Side-chain swaps in a nanobody modelled against a bacterial bAvd-like protein

The target was a bacterial bAvd-like domain-containing protein: MNDLDIPIFKKTYELYKTFYAIRQTVPKQDRYALWQKCENMLLDIMEHIMIGGQVPKQQKLPFLEKASTEINMFRIFVRLAKDIKAIDTKKYILLQEHIDEIGRMLGGWIKSIKDGR

The starting nanobody, numbered sequentially, was: QVQLVESGGGLVQAGGSLRLSCAASGSTSDIRLMGWYRQAPGKQRDFLAVIGTRGTTSYADSVKGRFTISRDNAKNTAYLQMNSLKVEDTAVYYCAAWTLAGADEDYWGQGTQVTVSS

This is the structural model for those sequences.
Amino acid sequence: MNDLDIPIFKKTYELYKTFYAIRQTVPKQDRYALWQKCENMLLDIMEHIMIGGQVPKQQKLPFLEKASTEINMFRIFVRLAKDIKAIDTKKYILLQEHIDEIGRMLGGWIKSIKDGR
Amino acid sequence: QVQLVESGGGLVQAGGSLRLSCAASGSTSDIRLMGWYRQAPGKQRDFLAVIGTRGTTSYADSVKGRFTISRDNAKNTAYLQMNSLKVEDTAVYYCAAWTLAGADEDYWGQGTQVTVSS
């Protein structure tokens, strides 16, 4: 585990907790459709970030790039959730702040691996 | 606290197979990854394989095609199927587990010896 891993794990855990807490306020018709899709995307992001943290440096990049693509897709689906009013603007902003921070951390980590090869 | 117990090690002839198990106990609901490492005498501990709760795997190049990691999430147990074993696979094999919330809290078993004879 390198020194870039620890902050992103904590931020990813915080995103998951925030996302999970919102579930009960999502209308029932969206909870088991759009929101479930979002949860599955987030769980995949978490798994790829964690694997990227634990594998040797030369094996990290595919998992981190996959997580980066997935966080961008997740951003779009969270925007959709706001647009169809499955979540309100306050919840949308809170989630997007987490998403943006994790995206920046992934970008920095990916760059570090490519530059330090 | 998570405790890891490896089993299934032993003596096997080259070309043979072994299946290692790693049972997790304690606060197992937080475990997101499980993995296998090995350490041969006089060498550093080497990564072998890792598996997430959603089934994503990664393997060291040296064992791809010969070793398969799997897990049973309900039993909190990971497995390492080792086929086509070589003398150079002789090592102490360690199970590891990681939680998301405890990035610095790596959990390790005490290891199980695998000896491959020619």

All structures and outcomes here were computed, and none was tested by experiment.

The first step, L to E at position 100 of the binder, was predicted to weaken binding sharply. In the starting design, which served as the reference, this CDR3 leucine rested against the target's Y13 and M46. With glutamate, no reliable binding arrangement emerged, probably because a charge is costly to bury against aromatic and sulfur-containing side chains.

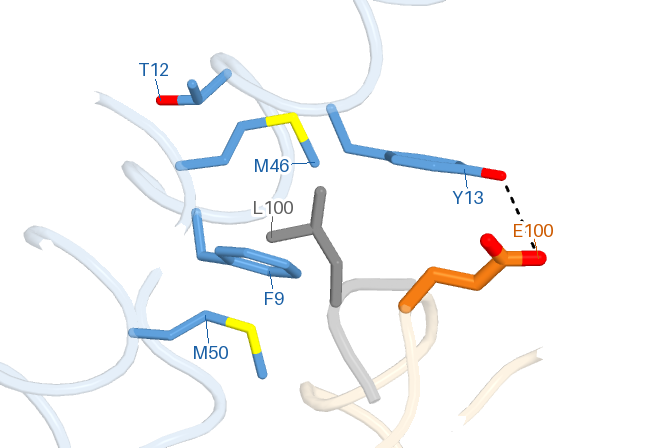
L to E at position 100 near target F9, T12, Y13, M46 and M50, with the old side chain gray, the new one orange and target residues blue. Throughout, dashed lines are the polar contacts of just the one model drawn; a bond that most other predictions lack is treated as absent in the text.

Swapping G to W at position 52, in CDR2, was expected to reduce affinity greatly. The glycine had only grazed target E47 and I51, yet the tryptophan variant could not be placed with confidence. A residue with little contact may still have no room to grow.

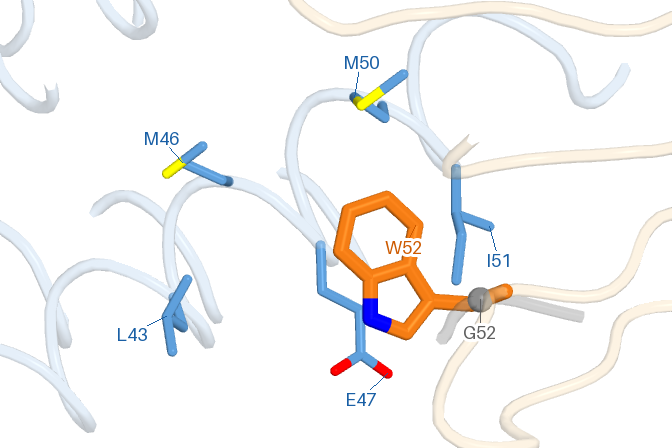
G to W at position 52, with target L43, M46, E47, M50 and I51.

The next step combined R to L at position 32, V to R at 50, W to S at 98 and L to Y at 100, and was predicted to weaken binding severely. The original residues had lain against target M50 (from position 32), Q54 (from 98) and Y13 and M46 (from 100), while the valine skimmed I51 and V55. No dependable complex remained, and no single swap could be blamed.

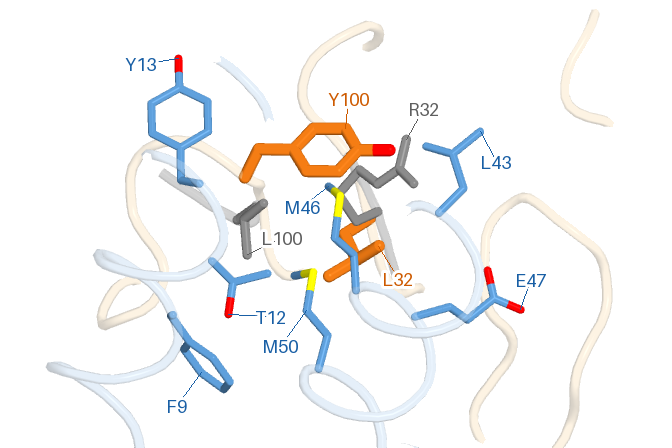
L to Y at position 100 and R to L at 32, laid onto the earlier pose near target F9, Y13, M46 and M50.

A large drop in affinity was expected from L to A at position 33. This CDR1 leucine had spanned target M50, I51 and Q54, whereas alanine reached only I51. Binder R32 also left M50 for L43 and D44, and binder R54 lost its contact with L43 and its backbone hydrogen bond to E47. The leucine's bulk seemed to keep its neighbours seated.

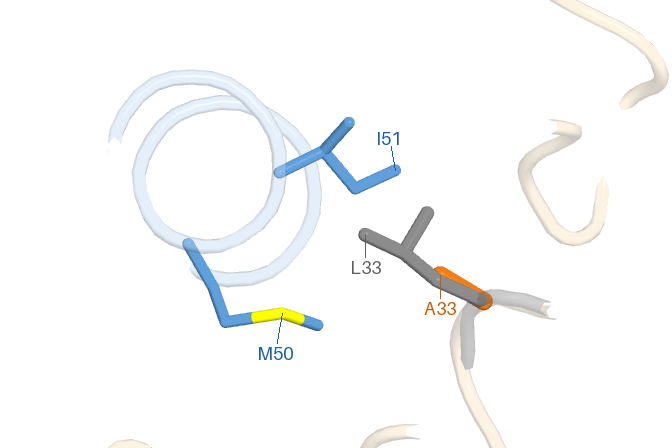
L to A at position 33, with the old binder laid onto the new pose beside target M50 and I51.

On its own, L to Y at position 100 was predicted to leave binding about the same. Tyrosine kept target Y13 and M46 and added F9, T12 and M50, so the site had room for a ring, although the extra contact brought no clear benefit. This swap alone therefore did not account for the earlier combination's collapse.

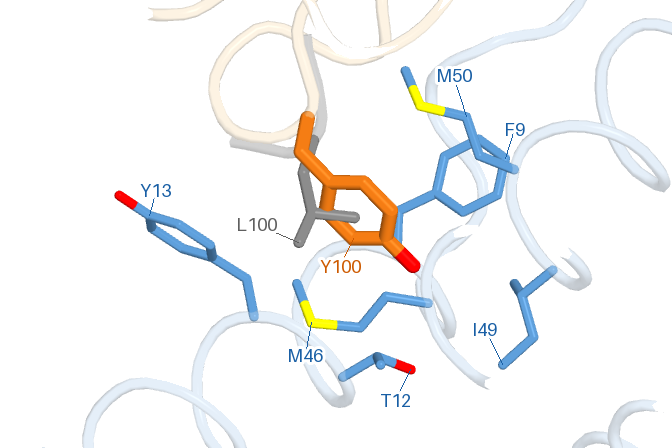
L to Y at position 100, among target F9, T12, Y13, M46, I49 and M50.

Together, G to A at position 55, S to A at 58, A to Y at 101 and A to S at 103 were expected to make little difference to affinity. Positions 55, 58 and 101 kept their respective target partners, E47, F63 and Y13. Position 103 gave up I6 and F9 and merely brushed L4 and D5. The starting design remained the reference.

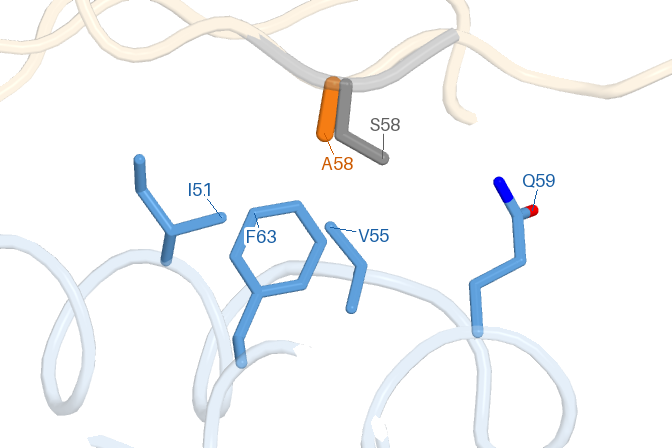
S to A at position 58, with target I51, V55, Q59 and F63.

Changing W to Q at position 98 was predicted to strengthen binding, and this variant became the reference. Tryptophan had leaned on target Q54 and hydrogen-bonded to it. Glutamine did both and also met M50. Its slimmer, flexible side chain may have fitted better between those residues while still offering a polar partner to Q54.

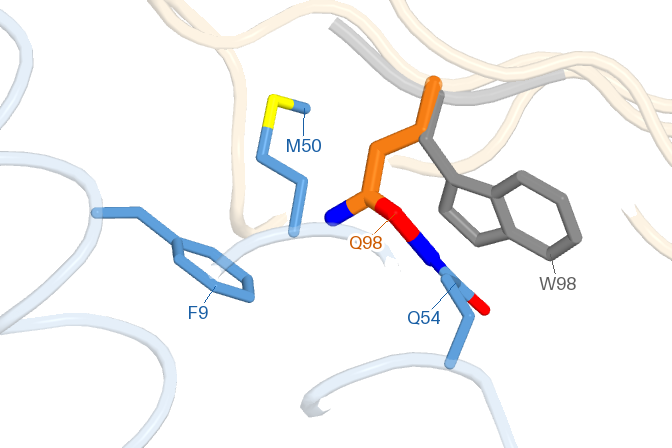
W to Q at position 98, with target F9, M50 and Q54.

With L to I at position 100, affinity was expected to stay roughly level, and the swap was set aside. Isoleucine retained target Y13 and M46 and added M50. As with tyrosine, a different hydrophobic shape seemed acceptable here.

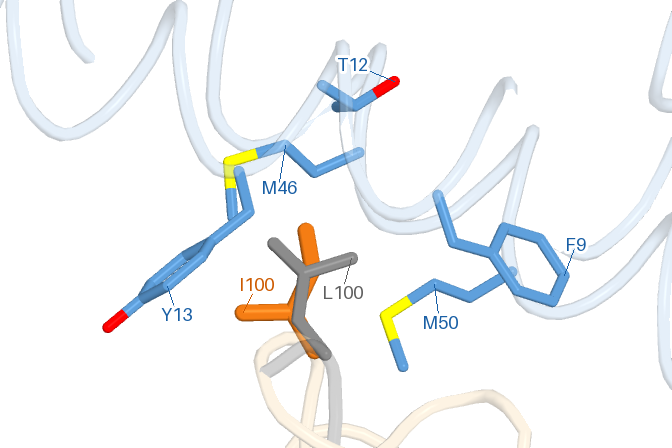
L to I at position 100, among target F9, T12, Y13, M46 and M50.

The swap of T to N at position 53 was predicted to have no appreciable effect on binding, leaving the reference in place. Both residues hydrogen-bonded to target E47 through the backbone, a contact that either small polar side chain could evidently accommodate.

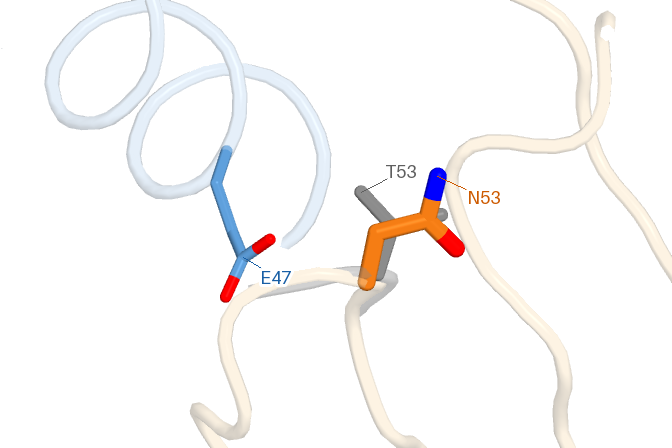
T to N at position 53, beside target E47.

Replacing A with P at position 103 was expected to reduce affinity. The alanine had touched target F9, but proline met I6 instead, while binder L100 lost M46 and binder A101 lost Y13. Proline restricts the backbone, and it may have bent CDR3 away from its hydrophobic contacts.

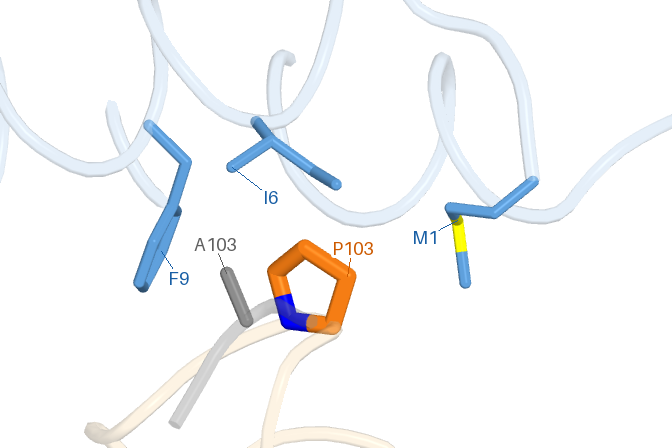
A to P at position 103, with target M1, I6 and F9.

A step joining L to R at position 33, S to D at 58, L to D at 100 and D to N at 104 was predicted to weaken binding drastically. No credible complex was found. The old residues had covered target M50, I51 and Q54 (from position 33), Q59 and F63 (from 58), Y13 and M46 (from 100) and I6 (from 104). Putting charges against largely nonpolar surfaces was a plausible cause, though the swaps could not be separated.

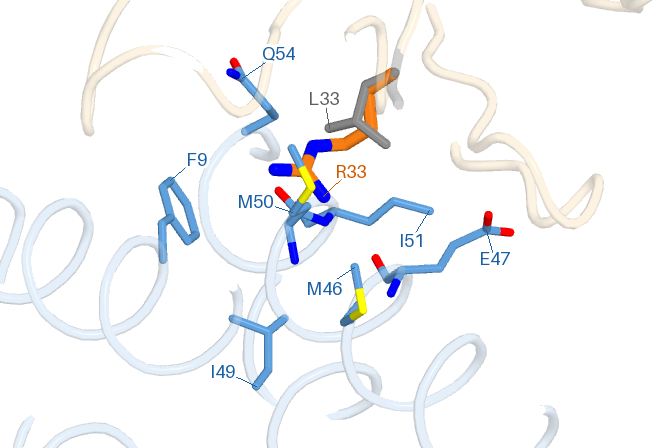
L to R at position 33, laid onto the earlier pose near target M46, E47, M50, I51 and Q54.

For T to H at position 53, affinity was expected to fall steeply. The backbone hydrogen bond to target E47 survived, so the contacts did not explain the loss. Since asparagine had been tolerated, the bulkier ring may have suited this tight loop poorly.

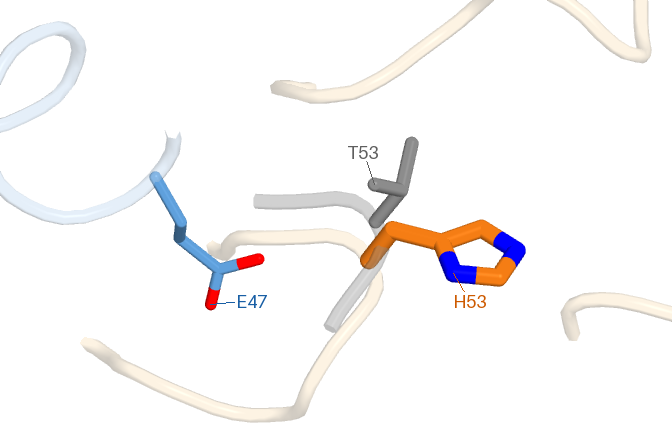
T to H at position 53, beside target E47.

Exchanging D for H at position 106 was predicted to weaken binding. Aspartate had scarcely reached target Q54, whereas histidine pressed against it and formed a hydrogen bond. Meanwhile, binder G55 lost its backbone hydrogen bond to E47. The gain in CDR3 may have come at the expense of CDR2's fit.

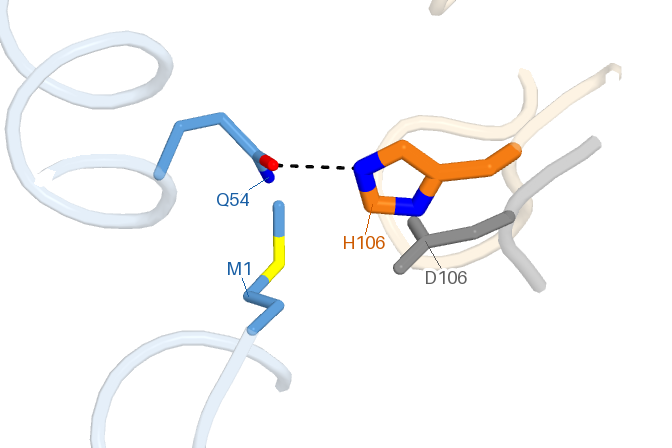
D to H at position 106, with target M1 and Q54.

The combination of T to N at position 53, T to I at 57, L to I at 100 and D to G at 104 was expected to enhance affinity, and all four entered the reference. Position 53 kept its bond to target E47, 57 stayed at the edge of F63, 100 added M50, and 104 let go of I6. Binder T56 gained contact and a hydrogen bond with target H48, while binder L33, A101 and A103 lost Q54, Y13 and F9, respectively. The swaps at 53 and 100 had each been neutral alone, which pointed to the other two or to a joint effect.

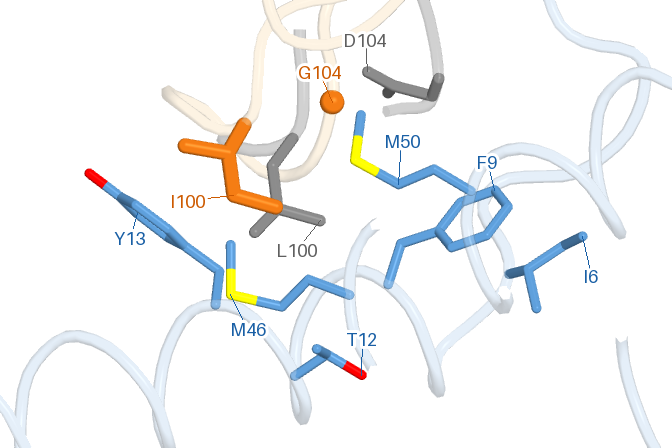
L to I at position 100 and D to G at 104, near target I6, F9, Y13, M46 and M50.

Next, E to V at position 105 was predicted to strengthen binding and was carried forward. Glutamate had made no lasting contact with the target, but valine settled against Q54. In the binder's framework, F47 also reached Q54, and D61 gained hydrogen bonds to target Q59. A compact nonpolar residue may have let this side of the interface close more snugly.

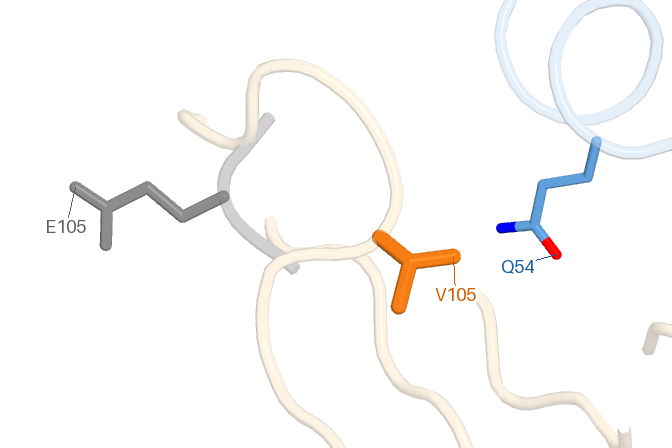
E to V at position 105, with the old binder laid onto the new pose beside target Q54.

Much lower affinity was expected from R to W at position 32, N to G at 53, G to N at 55 and A to P at 101, made together. Tryptophan added target M46 to M50, and both CDR2 positions kept their bonds to E47, but proline had only a glancing hold on Y13 and F9. Binder L33 regained Q54, while binder F47 lost Q54, R54 lost N40 and D61 lost its backbone bond to Q59. The damage could not be traced to one swap.

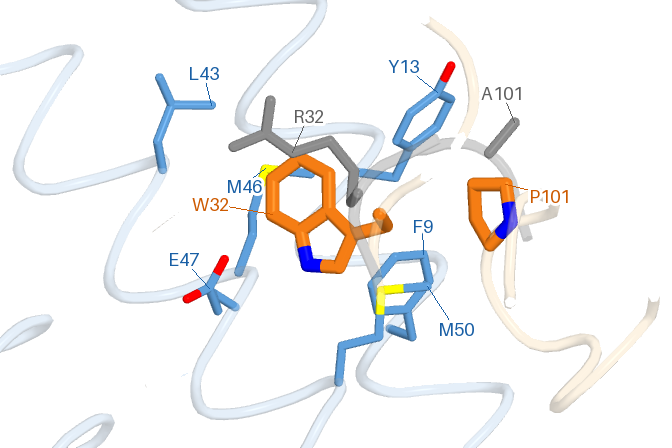
R to W at position 32 and A to P at 101, near target F9, Y13, M46 and M50.

The swap of G to N at position 52 was predicted to weaken binding greatly. Where glycine had just skirted target E47, asparagine hydrogen-bonded to H48 and lay against I51 and F63. However, the binder shifted: its R32 left M50, and its F47 traded Q54 and P56 for Q59. Taken with the tryptophan result, this suggested that the original seating left little space for a side chain.

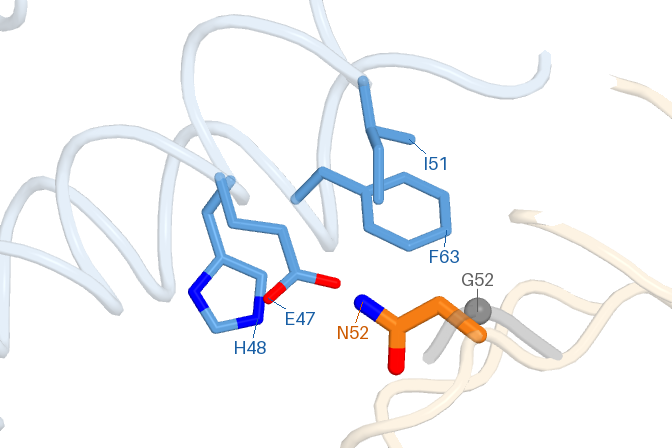
G to N at position 52, with the old binder laid onto the new pose near target E47, H48, I51 and F63.

Little change in affinity was expected for R to M at position 32, which was not kept. Methionine lay against target M50 as arginine had, although binder G55 and D61 each lost a hydrogen bond, to E47 and Q59 respectively. Arginine's long carbon chain probably mattered more here than its charge.

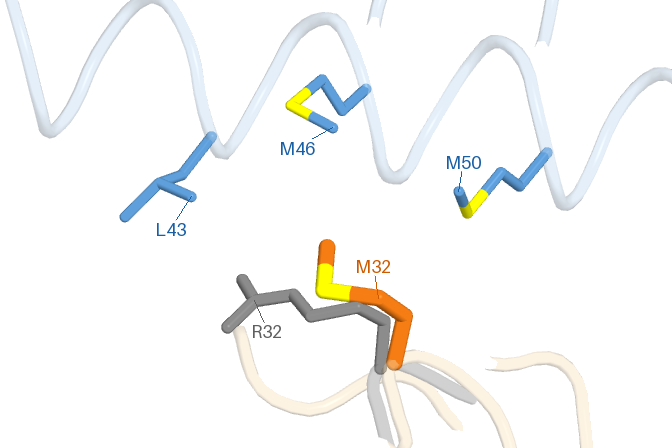
R to M at position 32, with target L43, M46 and M50.

Substituting R for Q at position 98 was predicted to weaken binding. Arginine kept target M50 and formed a salt bridge with D5, but gave up the hydrogen bond to Q54 that both tryptophan and glutamine had made. Binder L33 regained Q54, while binder F47 lost Q54, R54 lost N40 and D61 lost its backbone bond to Q59. The salt bridge apparently did not repay those losses.

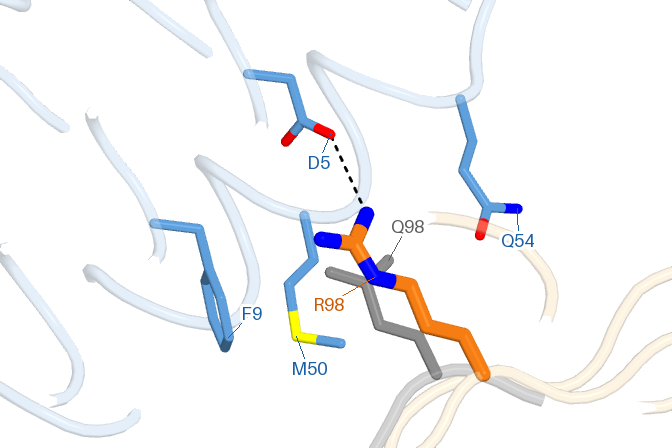
Q to R at position 98, with target D5, F9, M50 and Q54.

The best design overall was the reference established by E to V at position 105, which also carried N53, I57, Q98, I100 and G104. It had a confidently modelled interface and was predicted to bind far more strongly than the start.

Its sequence was: QVQLVESGGGLVQAGGSLRLSCAASGSTSDIRLMGWYRQAPGKQRDFLAVIGNRGTISYADSVKGRFTISRDNAKNTAYLQMNSLKVEDTAVYYCAAQTIAGAGVDYWGQGTQVTVSS

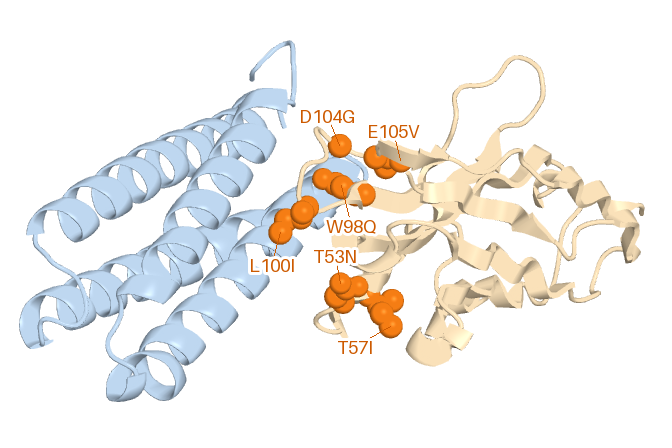
The final complex, with the target pale blue, the binder pale orange and side chains that differ from the start as orange spheres.

The predictions favored a closely seated CDR2, with the backbone of binder positions 53 to 56 hydrogen-bonding to target E47. Binder R54 supplied a salt bridge to D44, and binder T56 hydrogen-bonded to E47 and H48, though neither was swapped to test its importance. This loop fared best with glycine at 52 and threonine or asparagine at 53.

On the target's hydrophobic surface, the predictions favored leucine at binder position 33 over M50 and I51, a long side chain at 32 against M50, and leucine, isoleucine or tyrosine at 100 against Y13 and M46. Around target Q54, they favored a neutral hydrogen-bonding glutamine at binder position 98 and a compact valine at 105, beside the framework's Y37 and F47. They disfavored added bulk at 52, histidine at 53 or 106, alanine at 33, arginine at 98, negative charge at 100 and proline at 103, and they gave little reward to new contacts that unsettled the rest of the interface.